Researcher: The target is the NTF2-related export protein from Oikopleura dioica.

Target sequence: MNDKEFKERTEDAEQAAQQLCDSYYECLDKKRHQIHRMYAESSILIYDGKRLKSQDEIKKQLNEGDESNHRIETLDVQPVDDSMTDGKSSFLISAAGSVRFGTKSAIQKVFNHHFVVAKVDGHLKIISQTVRHFSEIERRR

Starting binder: MSEALQEAVRVILRLLEFRGFTVKDVDVRERGDKYIVRVIVQDKDGNLQVKIYILYRDGPFEALLLQ

This is the structural model for those sequences.
Amino acid sequence: MNDKEFKERTEDAEQAAQQLCDSYYECLDKKRHQIHRMYAESSILIYDGKRLKSQDEIKKQLNEGDESNHRIETLDVQPVDDSMTDGKSSFLISAAGSVRFGTKSAIQKVFNHHFVVAKVDGHLKIISQTVRHFSEIERRR
Amino acid sequence: MSEALQEAVRVILRLLEFRGFTVKDVDVRERGDKYIVRVIVQDKDGNLQVKIYILYRDGPFEALLLQ
């Protein structure tokens, strides 16, 4: 891989990760009734082990959850050549950090989110996603 | 760049190398209330990854890196 290809692939990947970070968590935390629009029509979400196979199932699951506030601490992205996206630019994006659920006595968890995304007409669409939460964060203070 | 930030970056790079990544590029930027550390790595299979560490001013850098 020459220097130009290296730079272009890494810049595209970083841009995709930033676009996802900026839009998905803002939507999930503050505009959750619209969150289903970020998914492709036939997307699959695995939510803490529960398989959701349609945009409607995803909408229902995510809108039944408590209010959340995500704080992203790490973001990994890898460009992929994936025929599952019909030759569209595709990225594997992993986000990790902490999330608070609820408003009064908020429960804090560690999250890991893994996304396969593709650019469709200038917009990122989530093709598949895995969500894991861990029930406690030990903090040494 | 502060000494605490410099140390956090050094720890990030050491952990990545310990995990078997080859570090290809490092960029550190300040954005509002946080620092963005971008590290471009290549794994042993030749795959490129962009790793972005978001270090918040109100959080301990060390705690983020001890996961």

Modeller: Nothing here is measured in a lab; every structure and every effect is a computed prediction.

Researcher: Will the target be bound less tightly after the binder replacement I52T?

Modeller: Yes, far less tightly, the prediction says. I52, on the binder's third strand, packs against target L75 and shares a backbone hydrogen bond with it. With threonine, no reliable complex emerges. Threonine could make the same backbone bond, so the likely problem is a smaller, polar side chain against leucine. The starting design remains the baseline.

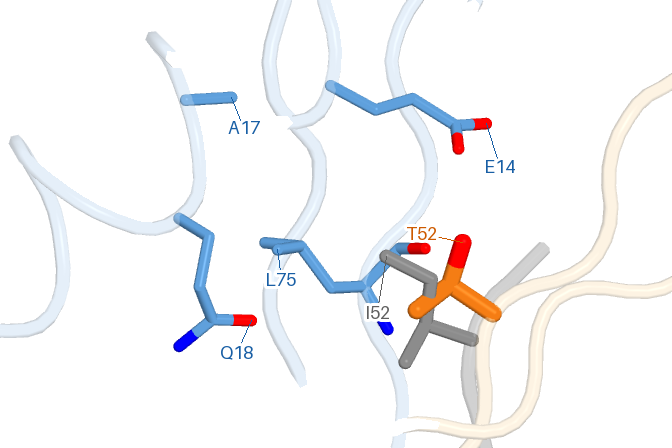
I52T near target E14, A17, Q18 and L75, with the old side chain gray, the new one orange and target residues blue. Each close-up shows one of several predicted models, with close polar atoms joined by dashes; the discussion ignores those that don't recur across predictions.

Researcher: Is I52N/Y53L worth synthesizing if I want tighter binding?

Modeller: No, it probably binds much worse. Binder I52 and Y53 normally rest on target L75 and T74, and this design finds no dependable placement. Asparagine again puts a polar group at 52, but I cannot separate that from losing the neighbouring ring.

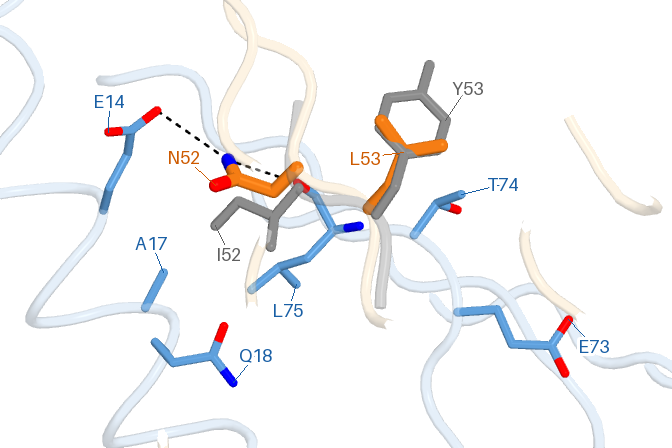
I52N/Y53L beside target E73, T74 and L75.

Researcher: Does Y56M favour or disfavour binding?

Modeller: It disfavours binding in the model. Y56, further along the same strand, lies against target R71 and I72 and hydrogen-bonds to the I72 backbone. Methionine has neither ring nor hydroxyl, and either could matter; the new complex is too uncertain to tell.

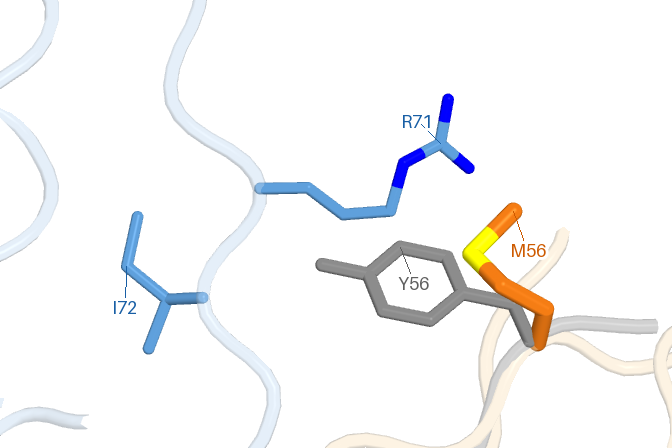
Y56M with target R71 and I72.

Researcher: After L64R, how well does this binder bind?

Modeller: Probably less well than the baseline. L64, in the binder's second helix, only grazes target E73 and T74. Arginine packs on E73 and forms a salt bridge with it, but the binder also shifts position. That shift may cost more than the charge pair earns.

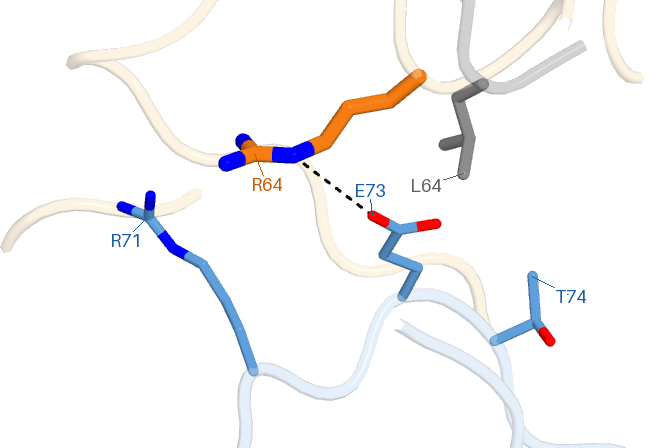
L64R near target R71, E73 and T74.

Researcher: K51Y/I52M: keep or toss?

Modeller: Toss; predicted binding worsens sharply. Binder K51 has a salt bridge to target D76, which tyrosine cannot make, and flexible methionine replaces the branched I52 against target L75. No trustworthy arrangement results, and either replacement could be responsible.

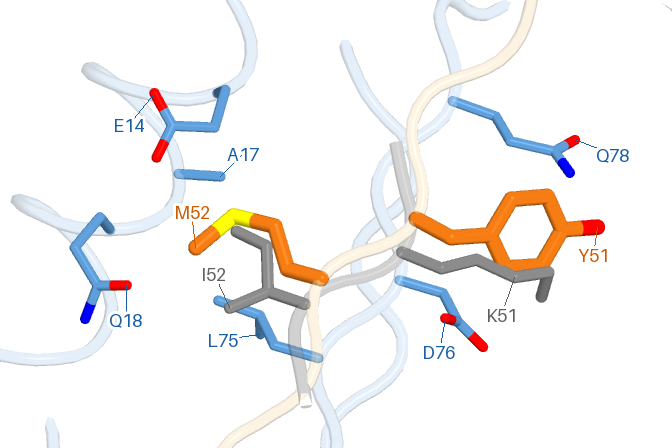
K51Y/I52M near target Q18, L75 and D76.

Researcher: Will Q49M loosen the hold on the target?

Modeller: No, the expected hold is tighter. On the third strand, Q49 packs against target Q78, whereas methionine lies against D76. A flexible nonpolar chain may settle better there, though that contact alone hardly explains the gain. Q49M joins the baseline.

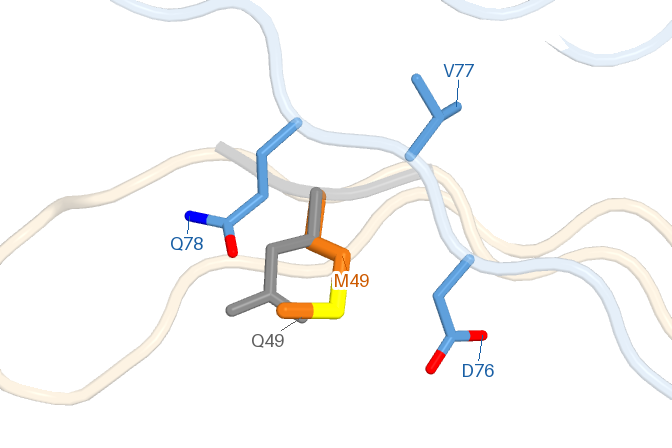
Q49M beside target D76, V77 and Q78.

Researcher: Would I54F/G59E be worth making for tighter binding?

Modeller: Yes, likely worth it. Binder F54 keeps isoleucine's packing on target I72 and E73 and its backbone bond to E73, and the larger ring also reaches L75. In the binder's loop, G59 hardly meets target R71, while glutamate packs against it and forms a salt bridge, albeit near the like charge of E73. Either replacement could supply the gain, and both enter the baseline.

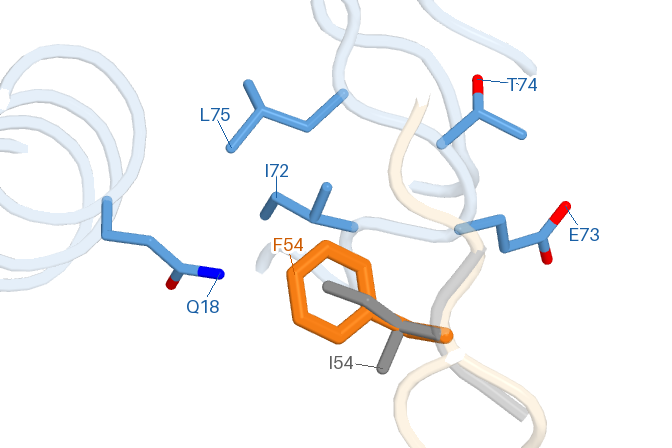
I54F among target Q18, I72, E73, T74 and L75.

Researcher: Does N47Q help or hinder binding?

Modeller: Neither, as modelled. Binder N47, on the third strand, skims target Q78, and the longer glutamine packs against it. Neighbouring binder L48 gains target R9, T10 and P79 but loses M1. These exchanges bring no net benefit, so N47 stays.

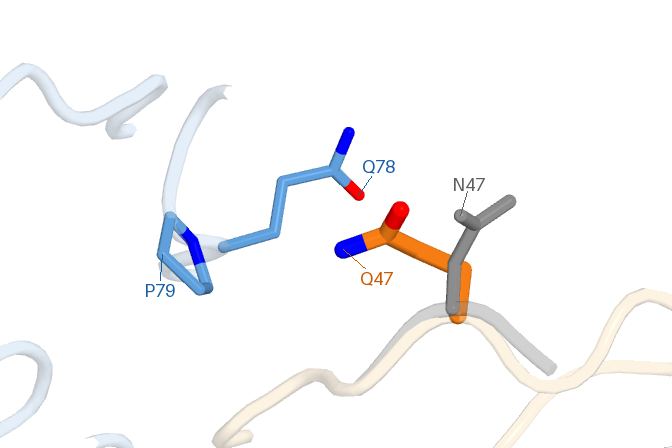
N47Q near target Q78 and P79.

Researcher: How well does the binder do after I40N?

Modeller: Probably better than before. On the binder's second strand, I40 packs against F6 and T10 of a target helix. Asparagine keeps both contacts and adds a hydrogen bond to T10, plausibly suiting that polar neighbour. Binder R31 also gains a salt bridge to target D22, while binder Q42 and L48 reach target F6 and R9, respectively. I40N goes into the baseline.

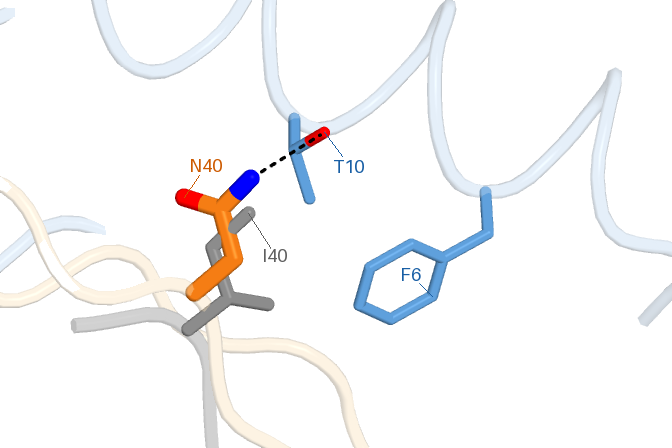
I40N against target F6 and T10.

Researcher: Keep or toss N40K/L48P?

Modeller: Either; computed binding is unaffected, so the baseline stands. Lysine still packs on target F6 and T10 but lacks the hydrogen bond. Proline keeps leucine's contacts with target M1, F6, R9 and P79, losing T10. Binder R29 and R31 also lose salt bridges to target E14 and D22. The T10 bond thus looks dispensable, at least in this pairing.

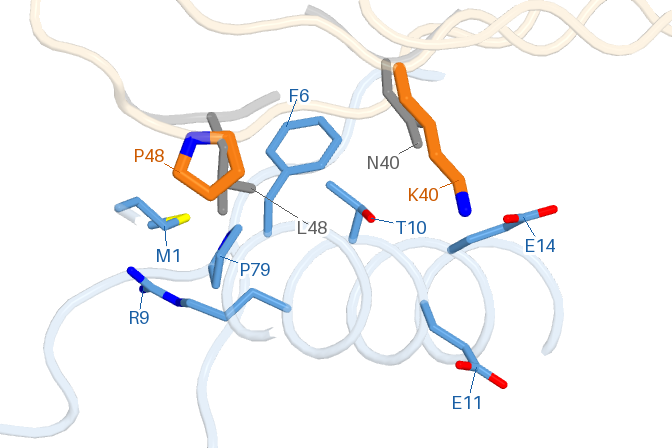
N40K/L48P near target M1, F6, R9, T10 and P79.

Researcher: Is the target held less tightly with N47E/L48P?

Modeller: No, about equally tightly in the prediction. Binder N47 has no lasting contact in this baseline, and glutamate only brushes target R9, apparently too little to exploit the opposite charge. Proline again retains all of leucine's partners except target T10. Neither is adopted.

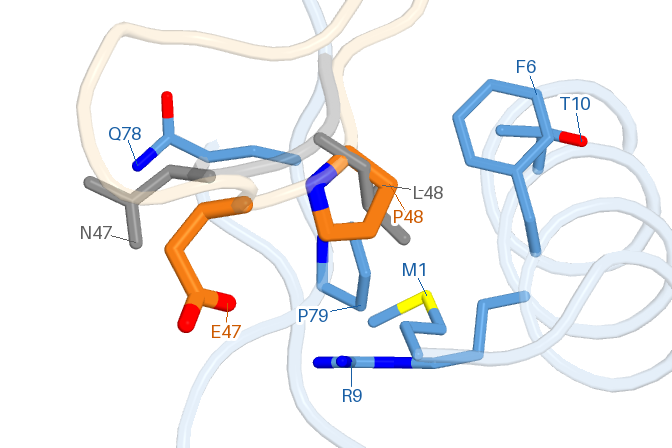
N47E/L48P near target F6, R9, Q78 and P79.

Researcher: Does R29K merit synthesis as a tighter binder?

Modeller: Probably not; binding looks unchanged. R29, on the binder's first strand, has a salt bridge to target E14, and the shorter lysine makes no stable contact. That bridge seems to add little, perhaps because binder R38 also pairs with E14. R29 stays.

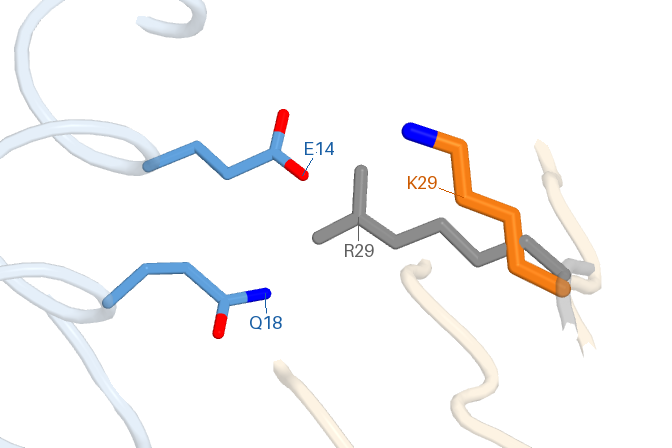
R29K near target E14 and Q18.

Researcher: Is V50F/F54I favourable or unfavourable for binding?

Modeller: Strongly unfavourable, according to the model. Binder V50 sits between target T10 and V77. Phenylalanine keeps the backbone bond to V77 but no longer packs against it, lying instead along target T10, E11 and E14. Restoring isoleucine at binder 54 gives up target L75. Binder K24 also leaves target F6, and the R29 and R31 bridges disappear. Both replacements may contribute.

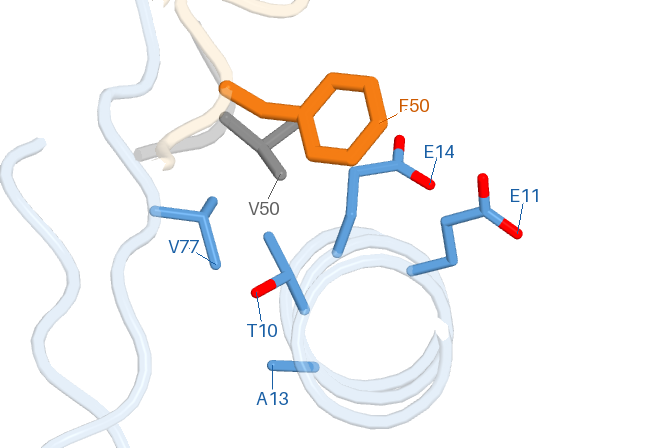
V50F among target T10, E11, A13, E14 and V77.

Researcher: And how well does it bind with V50W?

Modeller: Probably less well than the baseline. Tryptophan likewise keeps the backbone bond but trades packing on target V77 for E14, and the same K24, R29 and R31 contacts go. With binder F54 intact, this isolates position 50: a large ring seems too bulky for valine's space between the target's helix and strand.

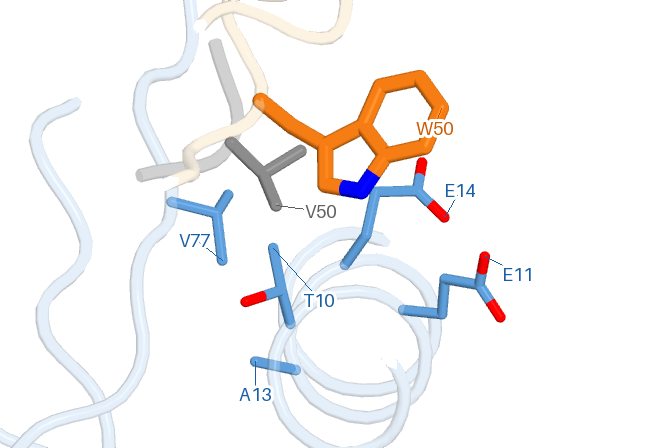
V50W among target T10, A13, E14 and V77.

Researcher: R31E: keep it or toss it?

Modeller: Either, since predicted binding hardly moves. R31, on the first strand, pairs with target D22; glutamate shares D22's charge and makes no persistent contact. Binder E59 also loses its bridge to target R71, and F54 its contact with target L75, while binder Y56, E62 and A63 gain packing on target E73. The changes may offset each other. R31 remains.

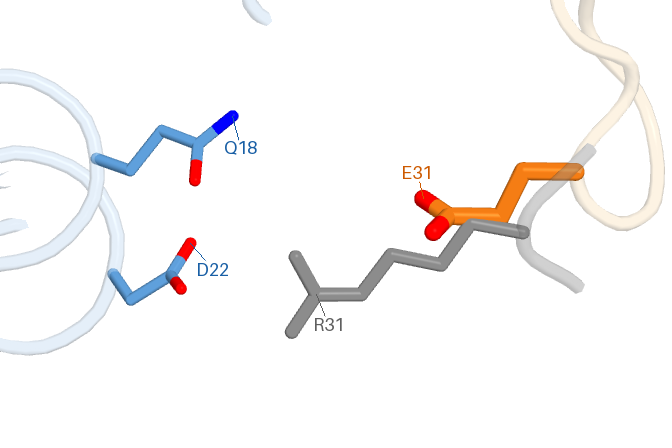
R31E near target Q18 and D22.

Researcher: Will L48P/M49Q weaken binding?

Modeller: No, I expect about the same strength, and the baseline holds. Proline once more loses only target T10 among leucine's partners. Binder M49 by now just grazes target V77 and Q78, whereas glutamine packs on Q78 and hydrogen-bonds to it. Methionine's earlier advantage is therefore not evident in this combination.

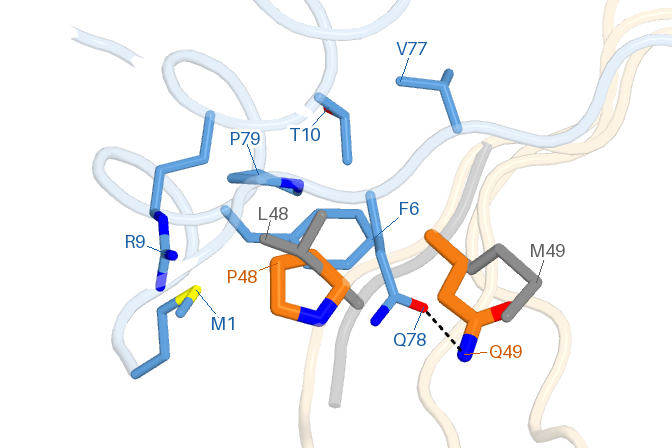
L48P/M49Q near target F6, R9, Q78 and P79.

Researcher: If tighter binding is the goal, should I synthesize R38I/Y53W?

Modeller: Probably not; the prediction is level with the baseline. On the second strand, isoleucine preserves R38's packing on target E14 but loses the salt bridge. Tryptophan rests on target T74 as tyrosine does. Binder E62 gains a bridge to target R139, so compensation is possible. Neither replacement is kept.

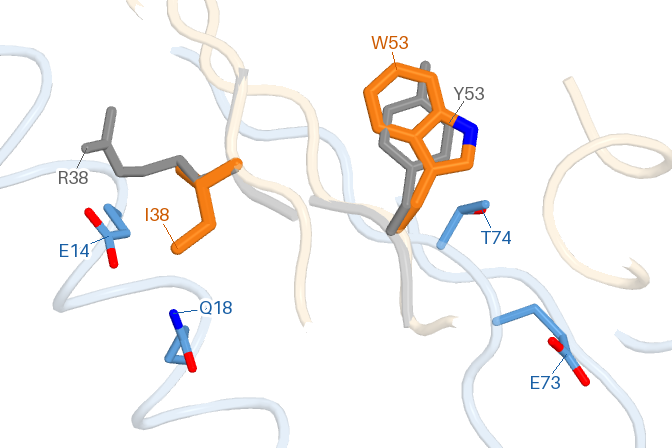
R38I/Y53W near target E14, Q18, E73 and T74.

Researcher: Does K51A work for or against binding?

Modeller: It is predicted to do neither. Lysine's packing and salt bridge with target D76 give way to faint contact with L75 and D76. Binder R19 now pairs with D76 and may be standing in. K51 stays, but its dispensability points toward I52M, or the tyrosine itself, as the trouble in K51Y/I52M.

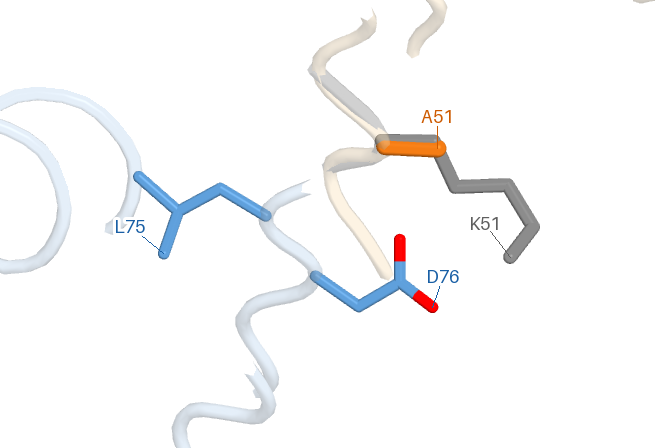
K51A beside target L75 and D76.

Researcher: After I52V, how well is the target bound?

Modeller: Probably less well than before. In this baseline, binder I52 packs on target Q18 as well as L75. Valine, one carbon smaller, keeps the L75 packing and backbone bond but misses Q18, and binder K24 loses target F6. Some neutral designs also lose Q18, so that is not the whole explanation. I infer that isoleucine's size and shape both suit this spot.

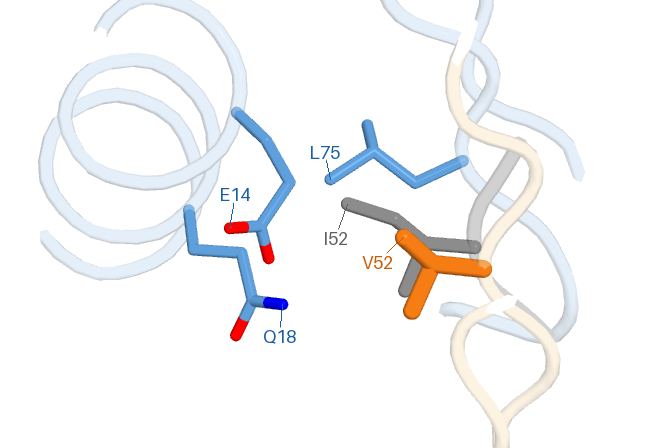
I52V near target E14, Q18 and L75.

Researcher: Which design is best overall?

Modeller: The one carrying I40N/Q49M/I54F/G59E. It is predicted to bind far better than the start, with a confidently modelled interface.

Final binder: MSEALQEAVRVILRLLEFRGFTVKDVDVRERGDKYIVRVNVQDKDGNLMVKIYFLYRDEPFEALLLQ

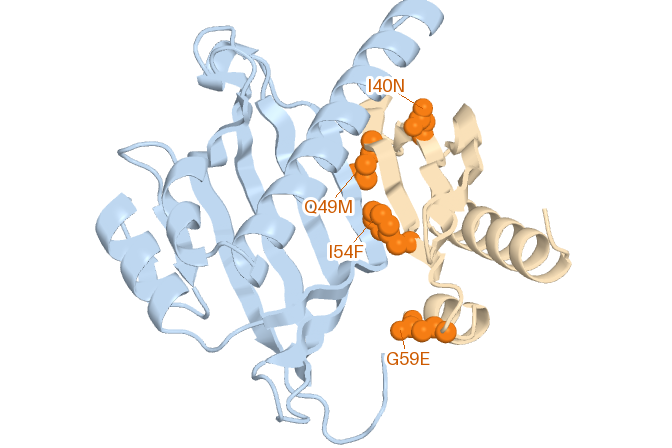
The final complex, with the target pale blue, the binder pale orange and side chains that differ from the start as orange spheres.

Researcher: What does this target want from a binder?

Modeller: The predictions favour a strand running along target residues 71 to 77, with backbone hydrogen bonds from binder 50, 52 and 54 to target V77, L75 and E73. Those three positions call for well-fitted hydrophobic side chains: compact valine at 50, isoleucine at 52, and phenylalanine at 54, though its gain comes together with E59 facing target R71. Tyrosine is preferred to methionine at binder 56, beside target R71 and I72.

Against target F6 and T10, the models prefer polar asparagine to isoleucine at binder 40, and tolerate lysine alongside P48. Methionine at 49 helps in the starting context but seems less important later. Binder positions 47, 48 and 53 accept some variation, and the salt bridges from binder 29, 31, 38 and 51 can each be lost without a clear predicted cost.

The changes to avoid are smaller or polar side chains at binder 52, large rings at 50, methionine at 56, and arginine at 64, whose new salt bridge comes with a shifted binder and weaker predicted binding.